The target is a bacterial phosphoheptose isomerase.

Target sequence: MASILAAANLIAEAFKNGHKILLCGNGGSAADCQHMAAEFVGVLRKEFPRAGLPAIALTTDTSFLTAYTNDCGFESVFEHQVKALGQANDVLIGISTSGNSVNVLRAIRAAQSIGMRTIGLTGERGELTTAAEVAICVPSSDTQHIQEAHSAIEHIICELVERSLFASE

Starting minibinder sequence: GRAEEALKIFKALFFLIDGNEEIQVLFFEYAFDKYADNKDALKIVYSMVKKFVDDNDDDDDSDDIKKLEKLLEKIYKKLSQ

The structures and binding effects described here all come from computation, not from measurement.

## Candidate 1: positions 12 and 25

We begin with p.Ala12Ile + p.Val25Glu in the binder. Ala12, on helix 1, only grazes the target's loop residue Pro139, and Val25, on helix 2, has no steady partner. The predicted outcome is a gain of affinity. Ile12 packs against Pro139 and Glu25 forms a salt bridge with target Arg163, although binder Ala6 loses target Glu148. Either the added hydrophobic contact or the charge pair could be responsible. This becomes the template, the best design so far, on which further replacements are made.

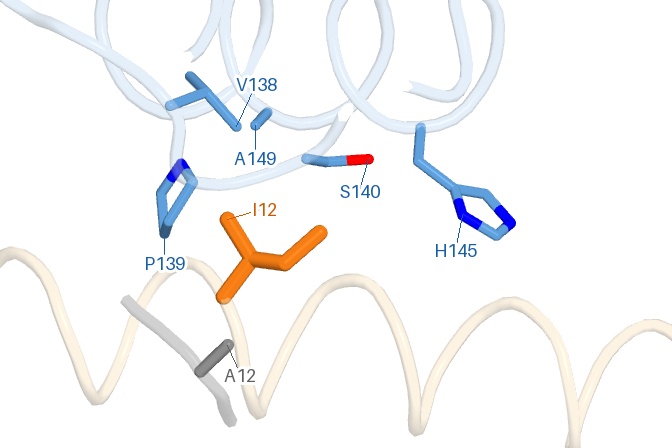
The p.Ala12Ile site near target Val138, Pro139 and His145, with the old side chain gray, the new one orange and target residues blue. In every panel, a dashed line is a polar contact in that particular model; the text counts only contacts that most of the models share.

## Candidate 2: positions 9, 12 and 26

In p.Ile9His + p.Ile12Tyr + p.Leu26Lys, the outgoing isoleucines rest on target Glu148 and Pro139, respectively, while Leu26 lies against target Ile156, Glu159, Leu160 and Arg163. This variant is predicted to perform far worse than the template. No reliable binding arrangement emerges. A lysine beside hydrophobic residues and an arginine is one suspect, but the replacements cannot be separated.

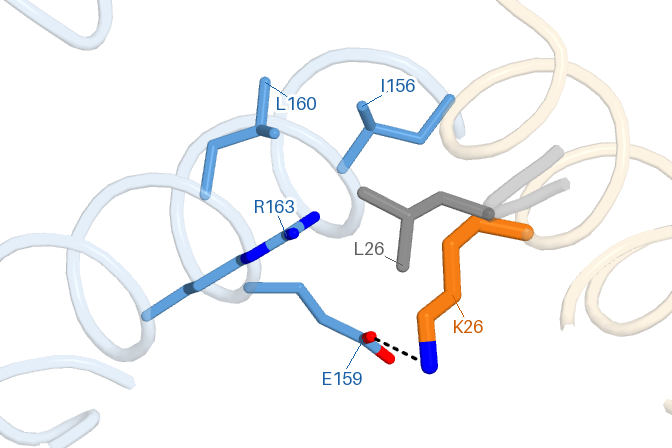
The p.Leu26Lys site with target Ile156, Glu159, Leu160 and Arg163.

## Candidate 3: position 13

Next comes p.Leu13Met, where the helix 1 leucine sits on target Ala149, Ala152 and Ile153. The replacement presumably makes the binder superior to the template in predicted affinity. Met13 keeps the same partners, and binder Phe27 gains contact with target Ala152 and Ile156. The flexible, unbranched methionine may fit this alanine-rich surface better and let helix 2 settle. It is carried forward.

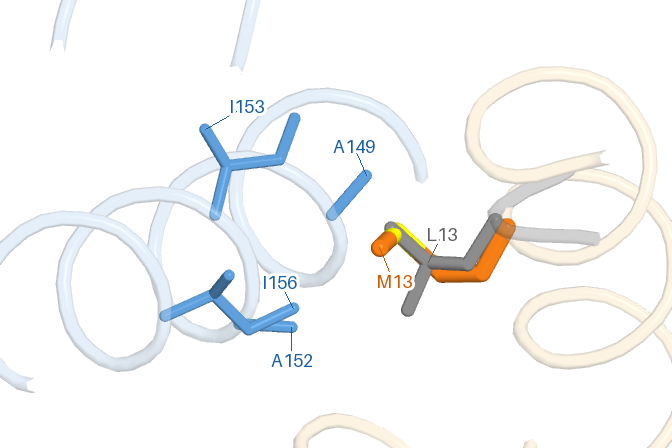
The p.Leu13Met site with target Ala149, Ala152, Ile153 and Ile156.

## Candidate 4: positions 9, 23 and 30

Here we have p.Ile9Gln + p.Ile23Tyr + p.Tyr30Asn. On the target, Ile9 touches His145 and Glu148; Ile23 touches Ile4, Ile156 and Leu160; and Tyr30 touches Ser151, Ala152 and His155. The prediction is a large loss of affinity, with no trustworthy docked structure. Polar groups at positions 9 and 23, extra bulk at 23 and the missing ring at 30 could all disturb the packing.

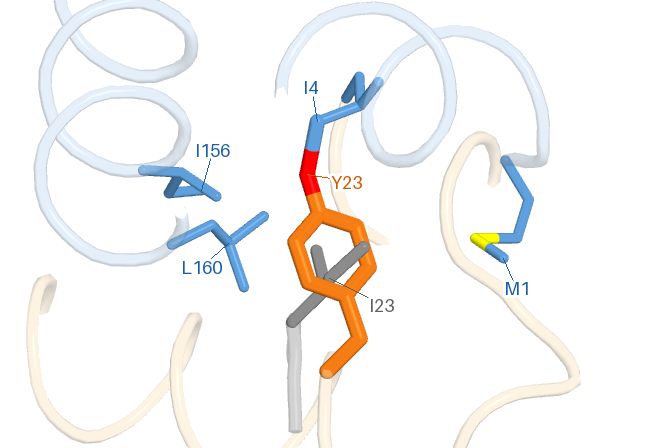
The p.Ile23Tyr site with target Met1, Ile4, Ile156 and Leu160.

## Candidate 5: position 26

With p.Leu26Phe, a ring replaces the leucine lying on target Ile156, Glu159, Leu160 and Arg163. Against the target, the variant is expected to do much worse than the template. Phe26 loses Ile156, as does binder Phe27, and the salt bridge from binder Glu25 to Arg163 disappears. The ring seems too bulky here, perhaps propping helix 2 away from the target.

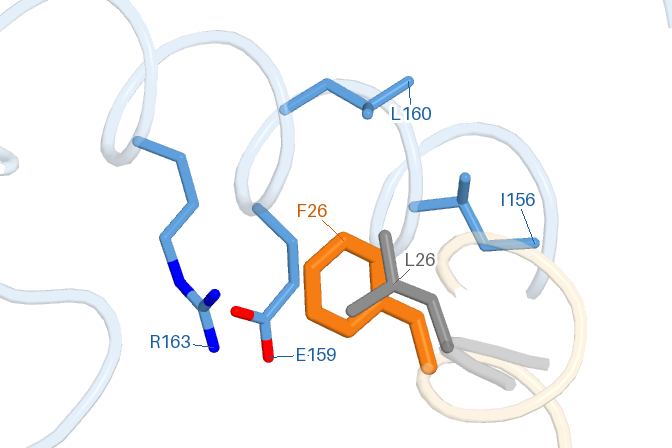
The p.Leu26Phe site with target Ile156, Glu159, Leu160 and Arg163.

## Candidate 6: positions 8, 26 and 64

The combination p.Lys8Thr + p.Leu26Ile + p.Asp64His revisits that leucine. Lys8, on helix 1, leans on target His145, and Asp64, on helix 4, has no lasting target contact. Together the replacements are predicted to make a binder superior to the template.

Thr8 and Ile26 keep their predecessors' partners, and His64 stays out of the interface. Helix 1 contacts shift: binder Glu5 and Ile12 gain target Glu148 and Val138, respectively, while Ile9 and Ile12 lose target His145 and Met13 loses target Ala149. Isoleucine preserves leucine's size and hydrophobicity, but these contacts do not reveal which replacement helps. All three enter the template.

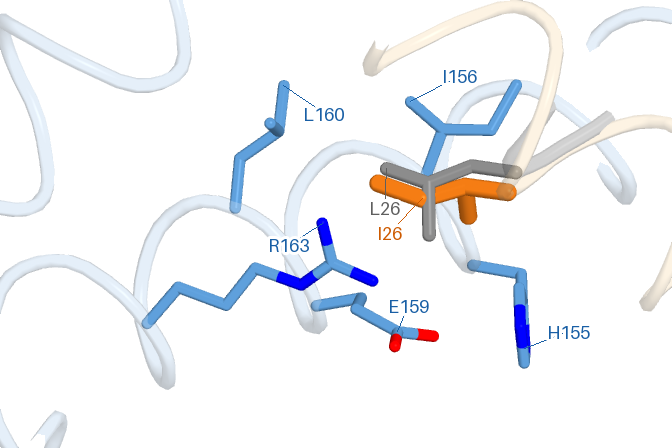
The p.Leu26Ile site with target His155, Ile156, Glu159, Leu160 and Arg163.

## Candidate 7: positions 15, 27 and 30

In p.Phe15Trp + p.Phe27Leu + p.Tyr30Thr, Phe15 starts on target Pro139, Phe27 on target Ala152 and Ile156, and Tyr30 on Ala152 and target His155. The computed outcome is a steep drop in affinity, and the binder cannot be placed with confidence. Smaller side chains at 27 and 30 may leave the surface around Ala152 uncovered, though the tryptophan could also contribute.

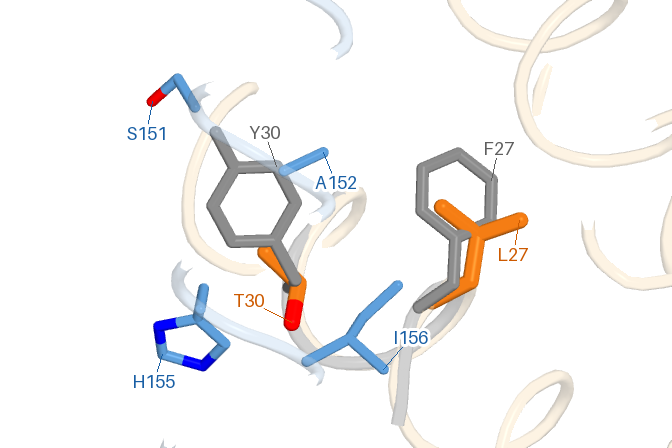
The p.Phe27Leu and p.Tyr30Thr sites with target Ser151, Ala152, His155 and Ile156.

## Candidate 8: positions 12, 16 and 20

Now take p.Ile12Val + p.Leu16Phe + p.Asn20His. Ile12 contacts target Val138 and Pro139, Leu16 contacts Pro139, and Asn20, in the loop after helix 1, brushes target Leu5. In the prediction, this variant performs on par with the template.

Phe16 reaches across target Ile4, Ile136, Val138, Pro139 and Ile153, His20 meets target Ala2, and binder Met13 regains target Ala149. However, Val12 only skims the surface, binder Ile23 loses target Leu160, and binder Lys34 loses its salt bridge to target Glu148. Gains and losses may cancel, and the template stays.

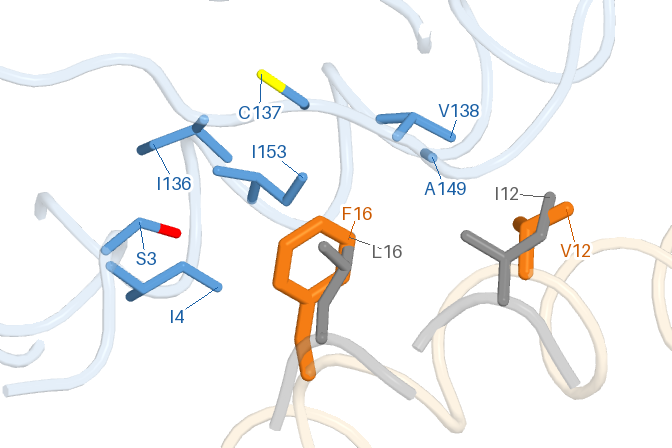
The p.Ile12Val and p.Leu16Phe sites with target Ile4, Ile136, Val138, Ala149 and Ile153.

## Candidate 9: positions 13, 15 and 16

For p.Met13Val + p.Phe15Tyr + p.Leu16Tyr, the methionine begins on target Ala152 and Ile153, and the other two residues on target Pro139. The expected binding is far inferior to the template's. Tyr15 keeps Pro139, and Tyr16 packs broadly and hydrogen-bonds to the backbone of target Cys137 and Val138. Val13, though, reaches only target Ala149. Its shorter reach may cost more than the new hydrogen bonds repay, but burying a tyrosine hydroxyl can be costly too.

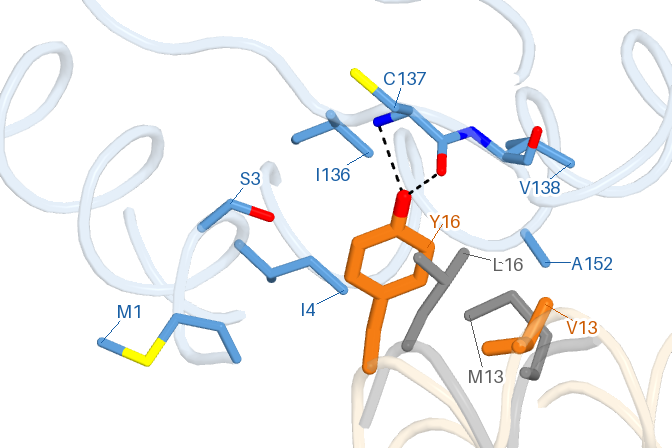
The p.Met13Val and p.Leu16Tyr sites with target Ile4, Ile136, Cys137, Val138 and Ala152.

## Candidate 10: position 67

The replacement p.Lys67Arg concerns a helix 4 lysine with no steady target partner. The predicted outcome is essentially no change in affinity. Arg67 finds no partner either, as might be expected of a charge-preserving swap outside the interface. The template keeps lysine.

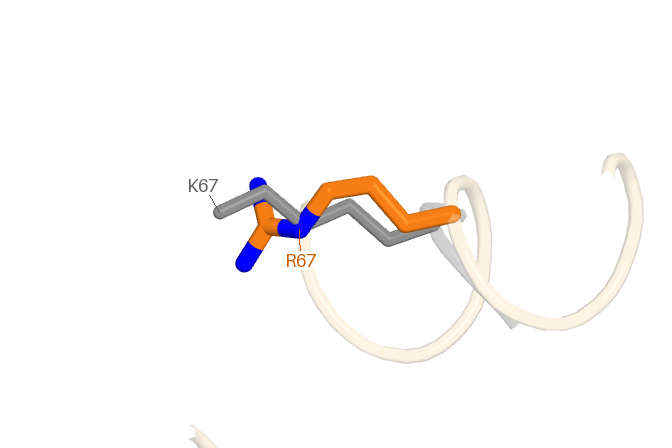
The p.Lys67Arg site, with no target residue near enough to be drawn.

## Candidate 11: positions 22, 27 and 30

All of p.Glu22Arg + p.Phe27Leu + p.Tyr30Leu falls on helix 2. Glu22 packs on target Leu160 and Arg163 and forms a salt bridge with the latter, while the two rings cover target Ala152, Ile156 and His155. The variant is modelled as performing far worse than the template, without a credible binding mode. Arg22 would face a like charge, and the leucines offer less surface than the rings, so both effects may count.

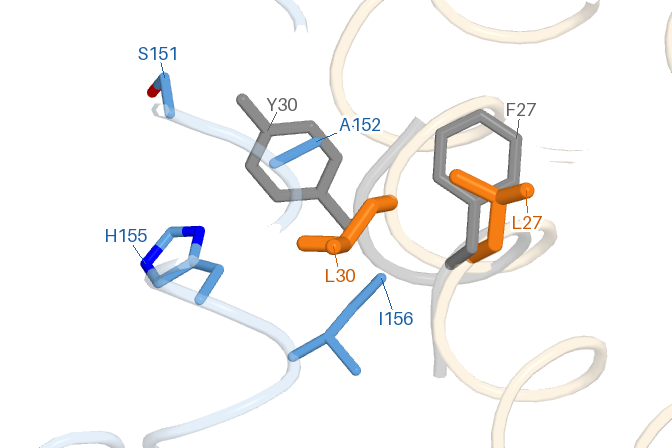
The p.Phe27Leu and p.Tyr30Leu sites with target Ser151, Ala152, His155 and Ile156.

## Candidate 12: positions 9 and 22

In p.Ile9Arg + p.Glu22Asp, Ile9 starts against target Glu148, and Glu22 is paired with target Arg163. The computed binding is much inferior to the template's. Arg9 forms a salt bridge with Glu148 and packs on target His145, but the shorter Asp22 scarcely reaches Arg163. Binder Glu5 and Ile12 also lose Glu148 and target Val138, respectively. The new salt bridge apparently cannot offset the lost one and the altered packing.

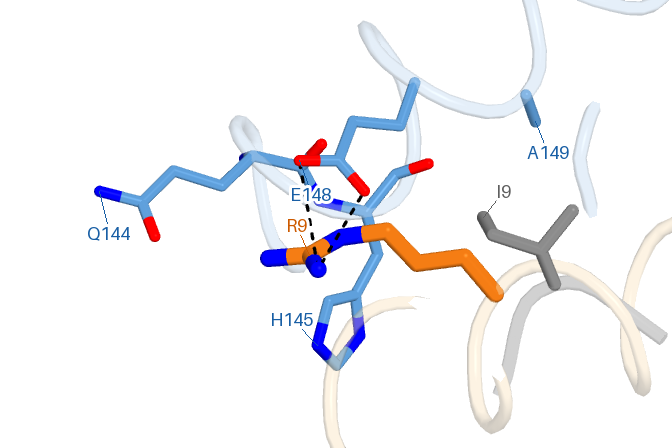
The p.Ile9Arg site with target Gln144, His145, Glu148 and Ala149.

## Candidate 13: positions 17 and 30

The pair p.Ile17Phe + p.Tyr30Ile replaces a helix 1 residue that grazes target Ala2 and the tyrosine on target Ala152 and His155. The prediction is a large loss of affinity. Phe17 remains marginal, while Ile30 keeps His155 but loses Ala152. Position 30 is the likelier cause, since every candidate removing its ring has fared badly, although always with other replacements present.

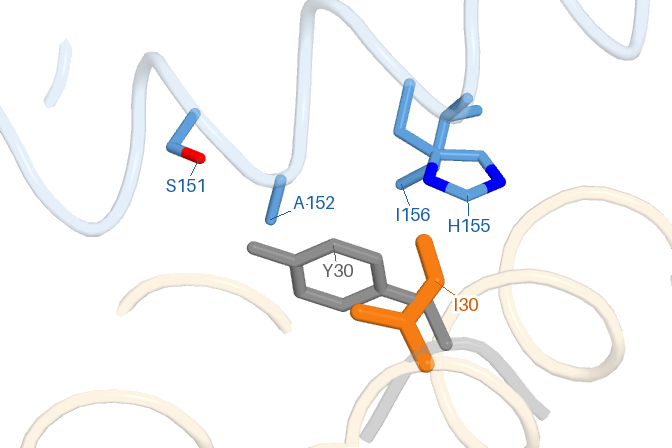
The p.Tyr30Ile site with target Ser151, Ala152, His155 and Ile156.

## Candidate 14: positions 12, 23 and 26

With p.Ile12Thr + p.Ile23Phe + p.Ile26Asn, we replace the isoleucine on target Val138 and Pro139 and both of those sharing target Ile156 and Leu160. This variant is expected to perform far worse than the template, and its placement is unreliable. Threonine and asparagine bring polar groups to hydrophobic surfaces, while Phe23 may crowd its site, as Tyr23 may have done.

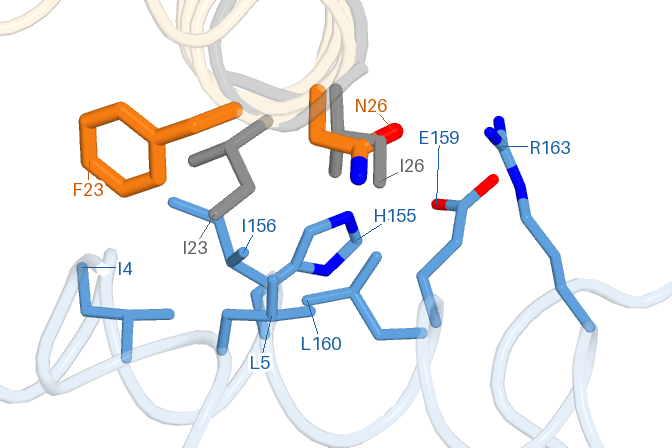
The p.Ile23Phe and p.Ile26Asn sites, with the variant laid onto the template's pose, near target Ile4, Leu5, Ile156, Leu160 and Arg163.

## Candidate 15: positions 9 and 27

In p.Ile9Thr + p.Phe27Ala, the original residues touch target Glu148 and the target's Ala152 and Ile156, respectively. The result is presumably a binder far inferior to the template in predicted affinity. Thr9 hydrogen-bonds to Glu148, but Ala27 hardly reaches Ile156. Binder Met13 loses target Ile153, and binder Glu5 and Lys34 lose Glu148. A gap left by the ring is a plausible cause, though the threonine may share the blame.

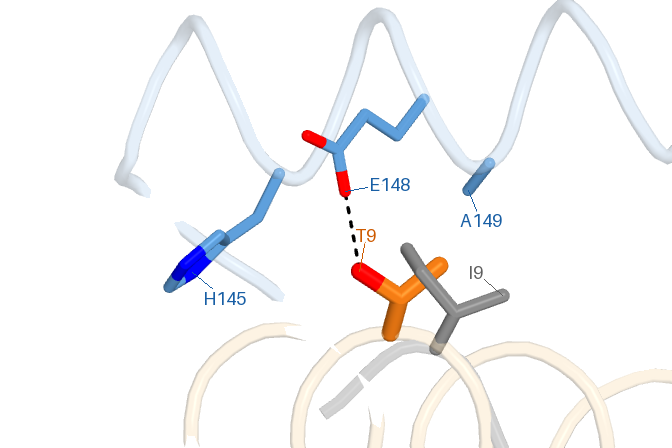
The p.Ile9Thr site with target His145, Glu148 and Ala149.

## Candidate 16: positions 5, 9 and 15

The replacements p.Glu5Arg + p.Ile9Leu + p.Phe15Pro all lie on helix 1. Glu5 sits against the like-charged target Glu148, Ile9 touches the same residue, and Phe15 rests on target Pro139. The predicted outcome is a gain of affinity.

Arg5 now forms a salt bridge with Glu148, while binder Lys34 loses its own. Leu9 extends to target Ala149, as do binder Ile12 and Met13, and Ile12 regains target His145. Turning repulsion into attraction and tightening the packing could both help. Pro15 makes little contact with Pro139, and proline usually strains a helix, so it may merely be tolerated. All three are carried forward.

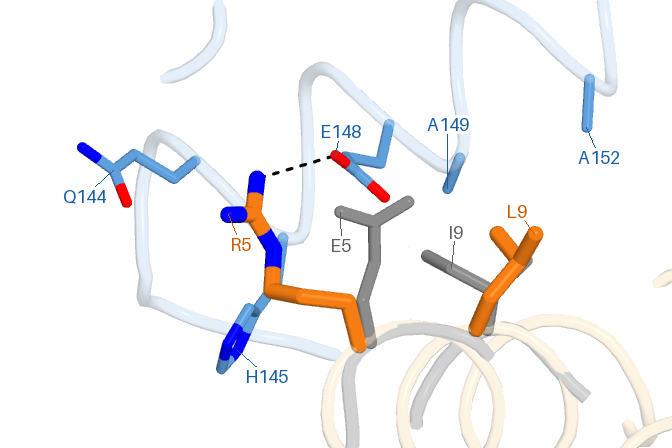
The p.Glu5Arg and p.Ile9Leu sites with target Gln144, His145, Glu148, Ala149 and Ala152.

## Candidate 17: position 9

With p.Leu9Lys, a positive charge replaces the leucine on target Glu148 and Ala149. The variant is predicted to perform worse than the template. Lys9 touches Glu148 without forming a salt bridge and loses Ala149, although binder Pro15 gains target Pro139. Despite the nearby acid, this position seems to prefer hydrophobic packing, consistent with the poor showing of candidates carrying His, Gln, Arg or Thr here.

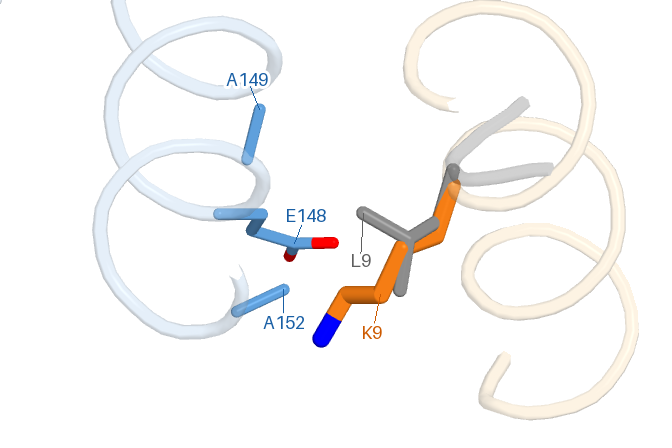
The p.Leu9Lys site with target Glu148, Ala149 and Ala152.

## What the target wants

Candidate 16 is the best overall, with a confidently modelled interface and predicted binding far better than the starting design's.

Final sequence: GRAERALTLFKIMFPLIDGNEEIQEIFFEYAFDKYADNKDALKIVYSMVKKFVDDNDDDDDSDHIKKLEKLLEKIYKKLSQ

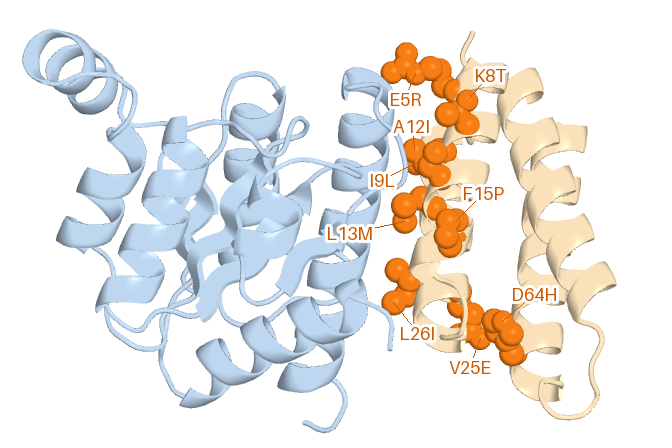
The whole final complex, with the target pale blue, the binder pale orange and side chains differing from the start as orange spheres.

The predictions favor a closely fitted hydrophobic face on binder helices 1 and 2. On helix 1, that means Leu9 on target Glu148 and Ala149, Ile12 on target Val138, His145 and Ala149, and a long, flexible Met13 on target Ala149, Ala152 and Ile153. Leu16 covers the target's Val138 and Pro139 loop, where phenylalanine also seems to fit. On helix 2, they favor medium-sized aliphatic residues at 23 and 26 over target Ile156 and Leu160, and aromatic rings at 27 and 30 around target Ala152.

Charges appear most useful at the edges, with binder Arg5 facing target Glu148 and binder Glu22 long enough to reach target Arg163. The early Glu25 salt bridge is not among the final contacts, and helix 4 contributes no steady contact.

The predictions argue against polar residues at binder position 9, a ring at 26 and, less directly, rings at 23 or smaller side chains at 13, 22, 27 and 30. Here, a new hydrogen bond or salt bridge does not appear to make up for lost packing.